# Designing a minibinder for an EVE domain-containing protein from Anaplasma

Target sequence: MQERRFWLLKSEPADFAWGDMLAVCVTTWDGVKNYQAQGNLKAASVGDFAFFYHAGAEKAIKGIVKVCREFYIPENDRFGCIDVEFHSALKRSISLQEIKSVESLSSMAILKQPRLSVSEVTPAEWDTIIEMSNQ

Starting binder sequence: DREFERRYASPEGAERLYDLLMRRLAAEGMDAAAAVFRRLFEAALDDPRARRRFVRHALAFARRFGLDFQ

Co-folded model of the target and the binder:
């Protein structure tokens, strides 16, 4: 039995929103050019979960996607991507401000590296955010 | 997979993929998905990067749902 890893994926809602993810059910997660973010994509395995995060003005986690295709480099491209599928909506959105208010989340990459568009979330951080969304 | 991506990477290929995809989405009653792909394709008309992005998203969808665009 393989342990699941957890991630956070940032999307600009004007470009690709959570509603779009629901509508298409599956999409490629492309356009990621930062080397650290590329390394995170390479580390993601099929079955891993990721938070879908609205960047820009909203700054909130909206829901959960699941990795359904591991890292690949598309034809005529220098950078790789993964495919993700819709998994579930959070019962309520969790804002960046709420995350900042929780001491046990203070080391999250979304706080420490605000320009990193693909980051890992520890199991403890994941569980905390899920519990917050249920309240 | 790479062969299909290469087949649709040209402007003519992307238009063919779009037409096939939109017909299939209409047949399946997937209007919300059709709206998303229409927006992605419209962005692709004058931008090769947006065109490659459109093709990638469309093929991920097609693979997941077993659609054949030959």

All structures and binding effects described here come from computer prediction, not experiment.

## R to I at position 49, R to A at position 64

What happens when two arginines in the binder's helix 4 become nonpolar? The pair is predicted to impair binding. Binder R49 sat near the like-charged target K33, and isoleucine has no lasting contact. A64 still touches target V26 but lacks the arginine's salt bridge to E85. The shorter reach at position 64 may outweigh any relief from repulsion.

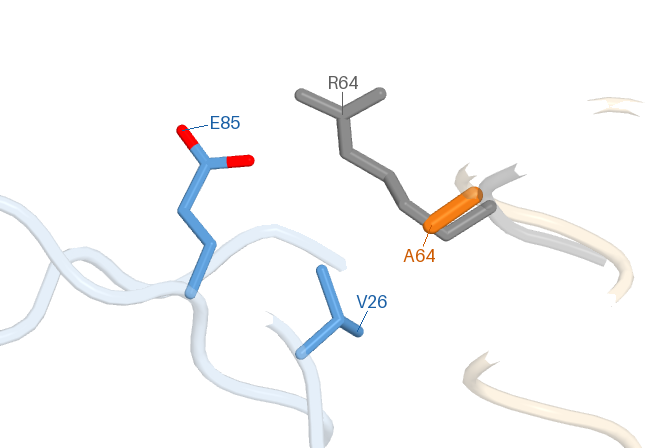
R to A at position 64 beside target V26 and E85, with the old side chain gray, the new one orange and target residues blue. Only one of the repeated predictions is pictured each time, with dashes for its possible hydrogen bonds; some don't hold up in repeat predictions, and the text doesn't count them.

## E to R at position 28, R to Y at position 64

How does a charge reversal in helix 2 combine with an aromatic ring in helix 4? This mutant is predicted to improve binding and becomes the working design. Binder position 28 makes no persistent contact either way. Y64 gives up the salt bridge but rests against both target V26 and E85, while binder E5 loses a hydrogen bond to the target's E75 backbone. The ring's broad surface is the likelier source of the gain, though it is not tested alone.

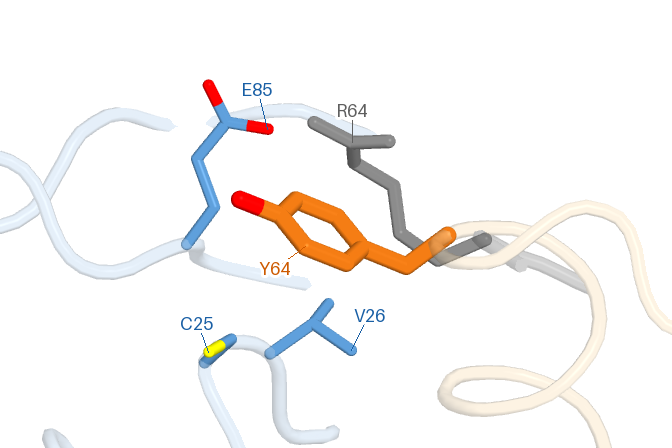
R to Y at position 64, with target C25, V26 and E85.

## E to D at position 5, R to M at position 53, R to Y at position 56

Can a shorter acid in helix 1 go with two uncharged residues in helix 4? Together they are predicted to be severely damaging. Binder E5 lay near the like-charged target E75, which D5 only grazes. R53 formed a salt bridge with target D30, and R56 with D30 and D77. M53 now leans on D30 and P74, while Y56 meets Y72 and P74 and, like binder R52, hydrogen-bonds to the E75 backbone. These contacts apparently cannot replace two arginines facing an acidic patch.

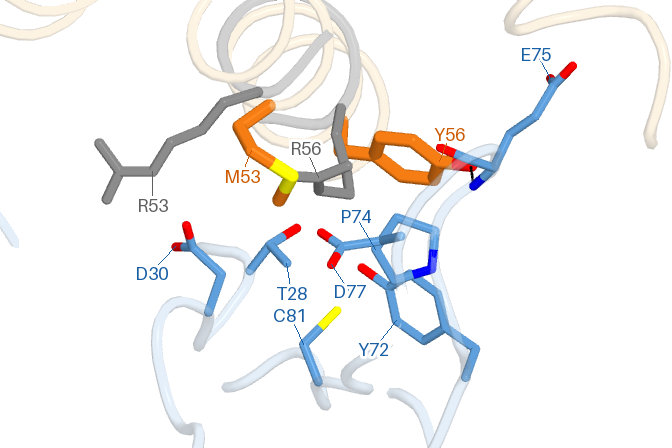
R to Y at position 56 and R to M at position 53, with target residues including D30, Y72, P74, E75 and D77.

## R to G at position 49, H to S at position 57, R to D at position 63

What do three smaller side chains do in helix 4? They are predicted to impair binding greatly. No reliable bound arrangement emerges, so new contacts cannot be read. Binder H57 had hydrogen-bonded to target T27 and D30, R63 lay near target R69, and R49 had no stable partner. Serine may be too short to stand in for histidine, and glycine may loosen the helix.

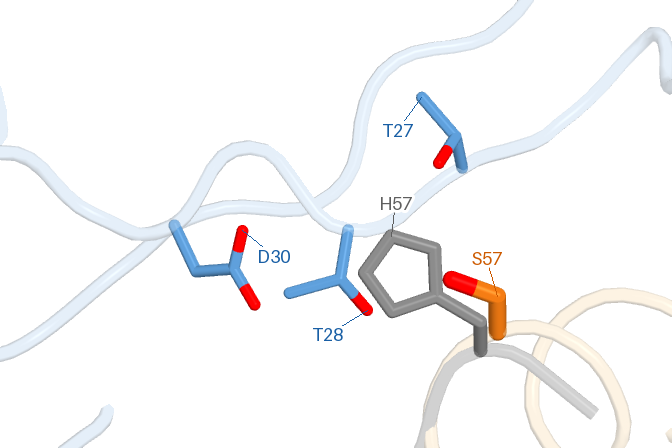
H to S at position 57, with target T27, T28 and D30.

## A to R at position 33

How does a long, charged residue fare here in helix 3? This single substitution is predicted to be highly damaging. Binder A33 sat against target V24, and the mutant cannot be placed on the target with confidence. Arginine is probably too large or too polar for this nonpolar spot.

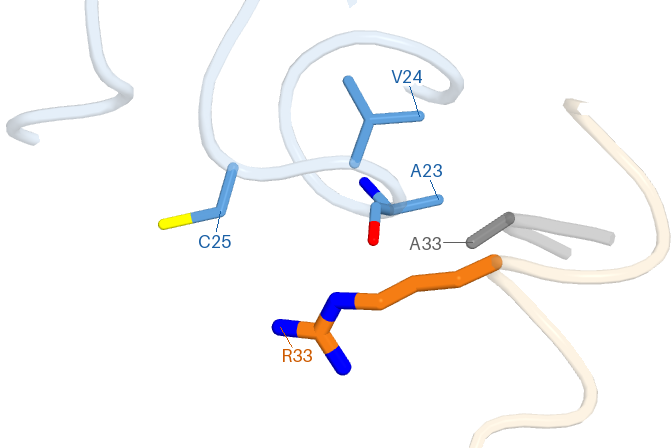
A to R at position 33, with target A23, V24 and C25.

## A to L at position 60

What does a larger nonpolar side chain do at this point in helix 4? Leucine is predicted to improve binding greatly, and it joins the working design. Binder A60 hardly reached target V26, T28 and D83, whereas L60 fits against V26, T27 and D83. It appears to fill a gap over the target's strands, a gain that survives binder R56 losing contact with T28.

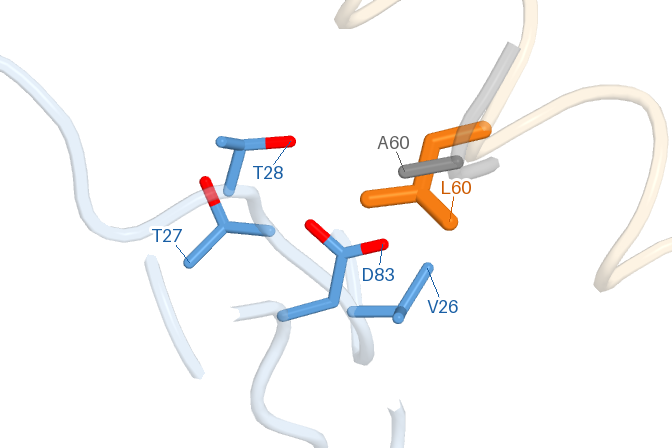
A to L at position 60, with target V26, T27, T28 and D83.

## R to G at position 39, R to Y at position 53

What follows from replacing an arginine in each of helices 3 and 4? The mutant is predicted to impair binding severely, and its placement is uncertain. Binder R39 had paired with target D20 and hydrogen-bonded to the D15 backbone, while R53 paired with D30. Neither replacement can form a salt bridge, so either loss could be responsible.

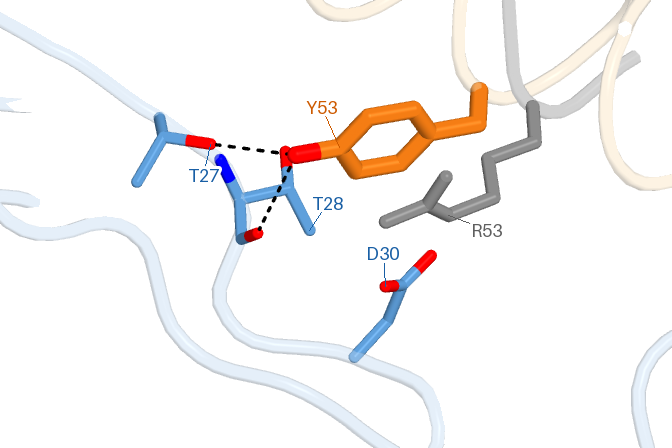
R to Y at position 53, with target T27, T28 and D30.

## R to K at position 6, L to F at position 60

How do two chemically conservative substitutions fare? They are predicted to be very damaging. In the binder's helix 1, K6 only brushes target E75, where arginine formed a salt bridge. F60 keeps leucine's neighbors, target V26, T27 and D83, and binder R63 is no longer near target R69. The lost bridge or a poorly fitting rigid ring could explain the drop.

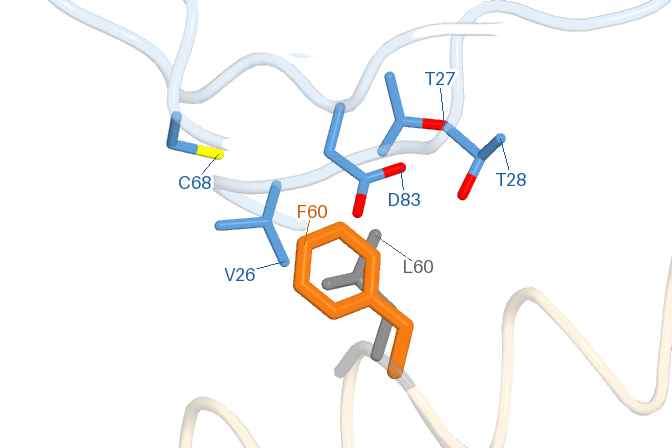
L to F at position 60, with target V26, T27, T28, C68 and D83.

## R to Y at position 52, R to N at position 53

What if neighboring arginines in helix 4 become neutral and polar? The pair is predicted to impair binding sharply, leaving no trustworthy model of the complex. Binder R52 only skimmed target E75 and N76, but R53 held the salt bridge to D30, making it the stronger suspect.

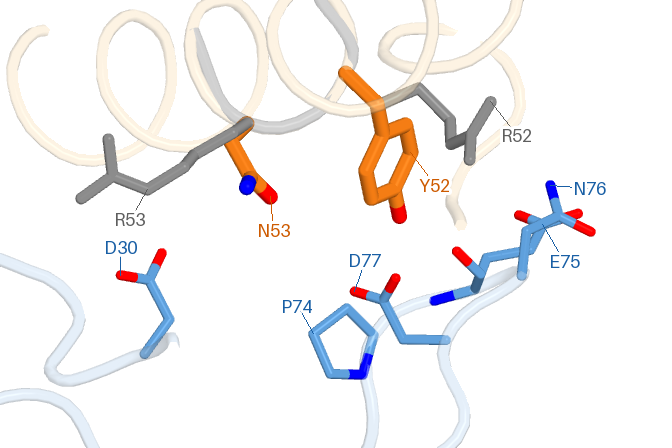
R to N at position 53 and R to Y at position 52, laid onto the working design's pose, with target D30, P74, E75, N76 and D77.

## R to Q at position 2, R to P at position 52, F to Y at position 65

What comes of changing helix 1 and two sites in helix 4? The combination is predicted to be damaging. Binder position 2 still grazes target E75, and position 65 still lies against C25. P52 loses arginine's faint contacts, R56 loses its bridge to target D77, and R63 parts from target R69. Proline, which lacks a backbone NH, may distort the helix.

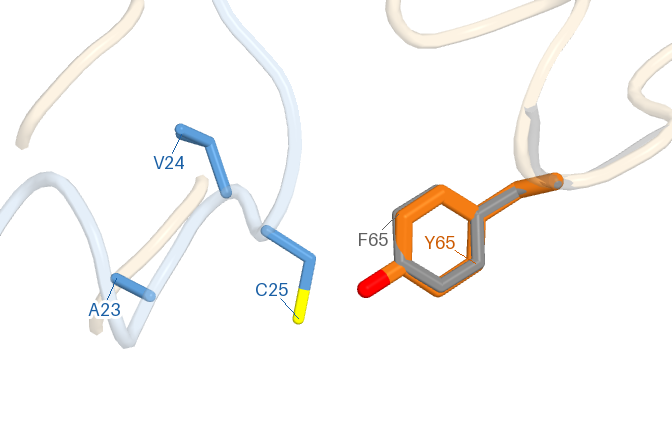
F to Y at position 65, with target A23, V24 and C25.

## R to W at position 6, A to V at position 33

How do more hydrophobic residues fare in helices 1 and 3? This mutant is predicted to impair binding. Binder W6 has no regular partner, so the salt bridge to target E75 is gone. V33 presses on target A23, which alanine only brushed, and binder R39 loses its hydrogen bond to the D15 backbone. The extra packing seemingly fails to repay the polar losses.

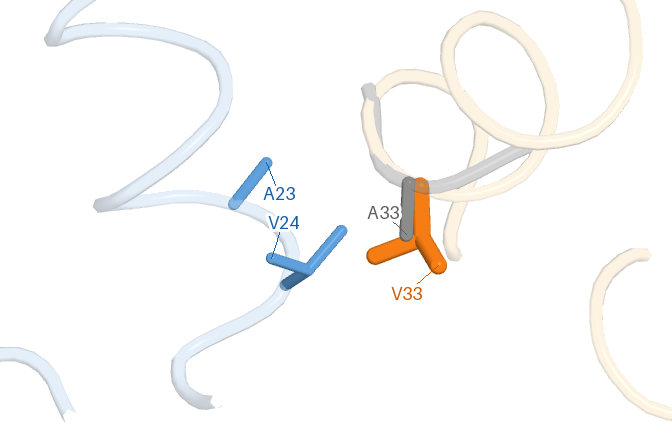
A to V at position 33, with target A23 and V24.

## L to R at position 60

What does a positive charge do at this helix 4 site? It is predicted to be strongly damaging. Binder R60 keeps contact with target V26 and forms a salt bridge with D83, but loses T27 and takes over from binder R63 as the like charge near target R69. A compact nonpolar fit seems to be worth more here than an ion pair beside a repelling charge.

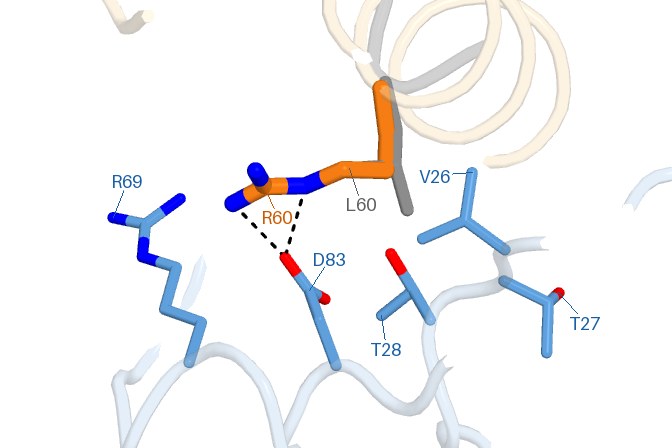
L to R at position 60, with target V26, T27, T28, R69 and D83.

## E to R at position 42

Does a charge reversal in helix 3 matter? It is predicted to be tolerated, with essentially no change, and is not kept. Neither side chain holds a contact with the target, which fits that result. Elsewhere, binder R6 settles against target E75 and R63 leaves target R69, to no evident benefit.

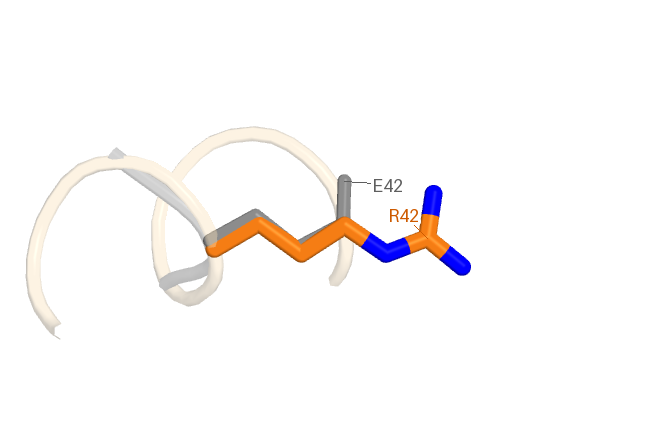
E to R at position 42, with no target residue near enough to draw.

## R to K at positions 6, 52 and 56

Can lysine stand in for arginine in helices 1 and 4? The triple mutant is predicted to impair binding greatly. Binder K52 gains a hydrogen bond to the target's E75 backbone, but K6 loses the bridge to E75. K56 merely skims T28 and Y72, where arginine bridged D30 and D77 and lay against P74. Charge alone seems insufficient without arginine's reach and flat guanidinium group.

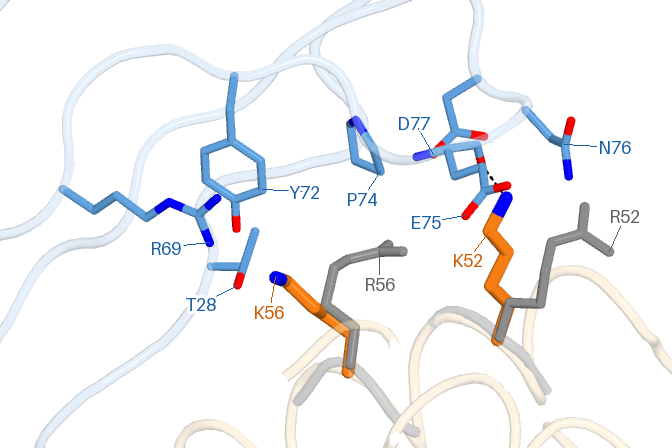
R to K at positions 56 and 52, with target residues including T28, Y72, P74, E75 and D77.

## V to L at position 36, F to Q at position 61

What happens when one hydrophobic residue grows and another turns polar? A large loss of binding is predicted. In the binder's helix 3, position 36 shifts from target D20 and V24 to F16 and D20. In helix 4, Q61 still touches V24 and adds hydrogen bonds to the V24 and V26 backbone. Both substitutions reduce the nonpolar cover around V24, which may be the cost.

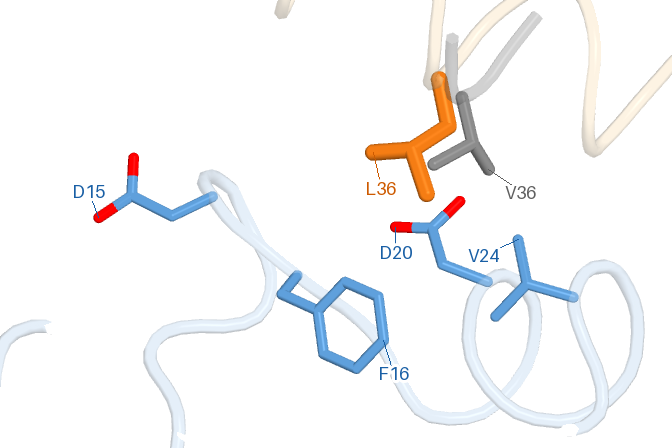
V to L at position 36, with target D15, F16, D20 and V24.

## E to R at position 42, D to S at position 47, H to Q at position 57

How does removing two acids combine with an amide in helix 4? The set is predicted to be advantageous and becomes the working design. Binder positions 42 and 47, the latter in a loop, have no lasting target contacts before or after. H57 hydrogen-bonded to target T27 and D30 and touched T28, whereas Q57 bonds to T27 and the V26 backbone and nestles against T27. Binder R56 regains T28 but loses its bridges to D30 and D77, and R63 leaves target R69. Glutamine's fit to the strand is a plausible cause, though the reduced negative charge may also help.

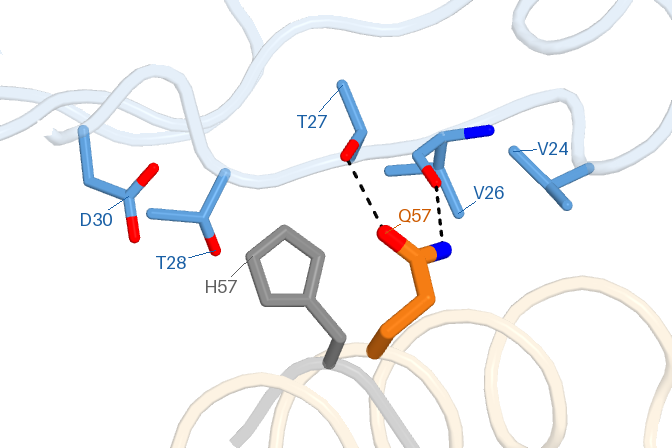
H to Q at position 57, with target V24, V26, T27, T28 and D30.

## R to P at position 39, R to E at position 49, R to K at position 56

What if three arginines in helices 3 and 4 each change differently? The mutant is predicted to be severely damaging. Binder P39 loses the links to target D15 and D20, and may strain its helix. R49 forms a salt bridge with target D77 in the working design, which E49 cannot do. K56 only grazes T28 and Y72, where arginine rested on T28 and P74. Any of these losses could contribute.

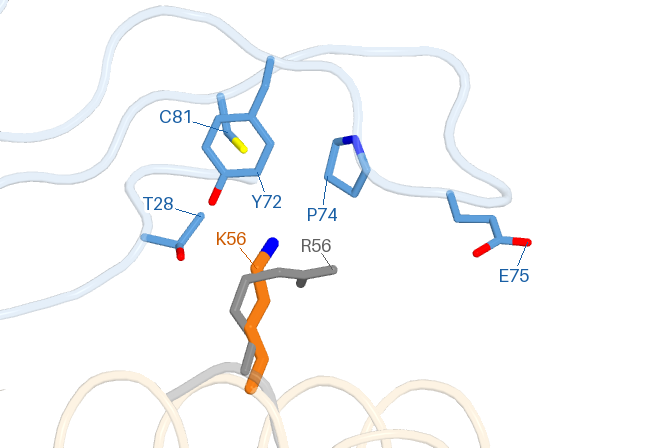
R to K at position 56, with target T28, Y72, P74, E75 and C81.

## E to F at position 5, A to G at position 9

What do an aromatic ring and a glycine do in helix 1? They are predicted to be tolerated, leaving binding about the same, and are not carried forward. Neither binder position engages the target consistently before or after, which probably explains the indifference.

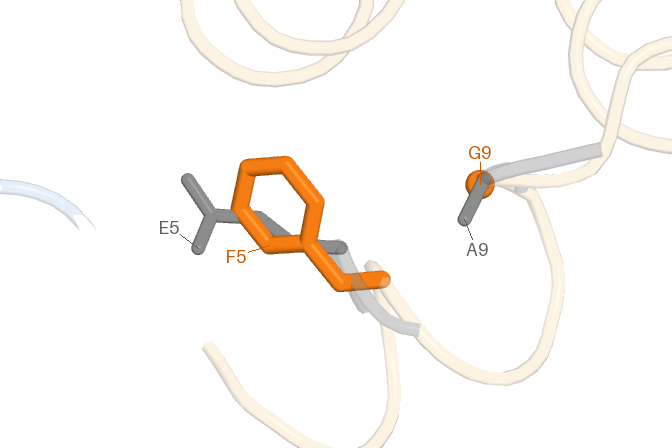
E to F at position 5 and A to G at position 9, with no target residue near enough to draw.

## The final design

The best design carries R28, R42, S47, Q57, L60 and Y64. It is predicted to bind far better than the starting binder, with a confidently modelled interface.

Final binder sequence: DREFERRYASPEGAERLYDLLMRRLAARGMDAAAAVFRRLFRAALDSPRARRRFVRQALLFARYFGLDFQ

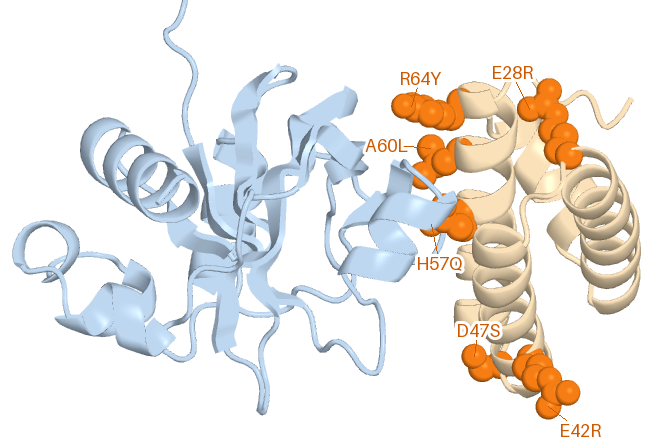
The final complex, with the target pale blue, the binder pale orange and side chains that differ from the start as orange spheres.

## What this target wants from a binder

The predictions favor close, mostly nonpolar cover of the target from V24 to T28, supplied by the binder's helices 3 and 4. The clearest preference is for a medium aliphatic side chain at position 60: leucine, ending up against target T27, T28 and D83, beats both alanine and arginine in single substitutions. Binder V36 and F61 cover target V24, while the aromatic Y64 and F65 cover C25, with Y64 also reaching V26. Glutamine at position 57 supplies hydrogen bonds to the same strand.

Around this core, the predictions favor arginines facing the target's acids: binder R39 with D20, R49 with D77 and R53 with D30. R56 lies against target T28 and P74. Evidence for these positions comes from combined substitutions, so their individual weights remain uncertain.

The models argue against arginine at position 33 or 60. More tentatively, they disfavor phenylalanine at 60, a polar residue at 61, lysine at 56, the loss of R6, and proline or glycine within the contacting helices. Binder positions 5, 9 and 42 appear permissive.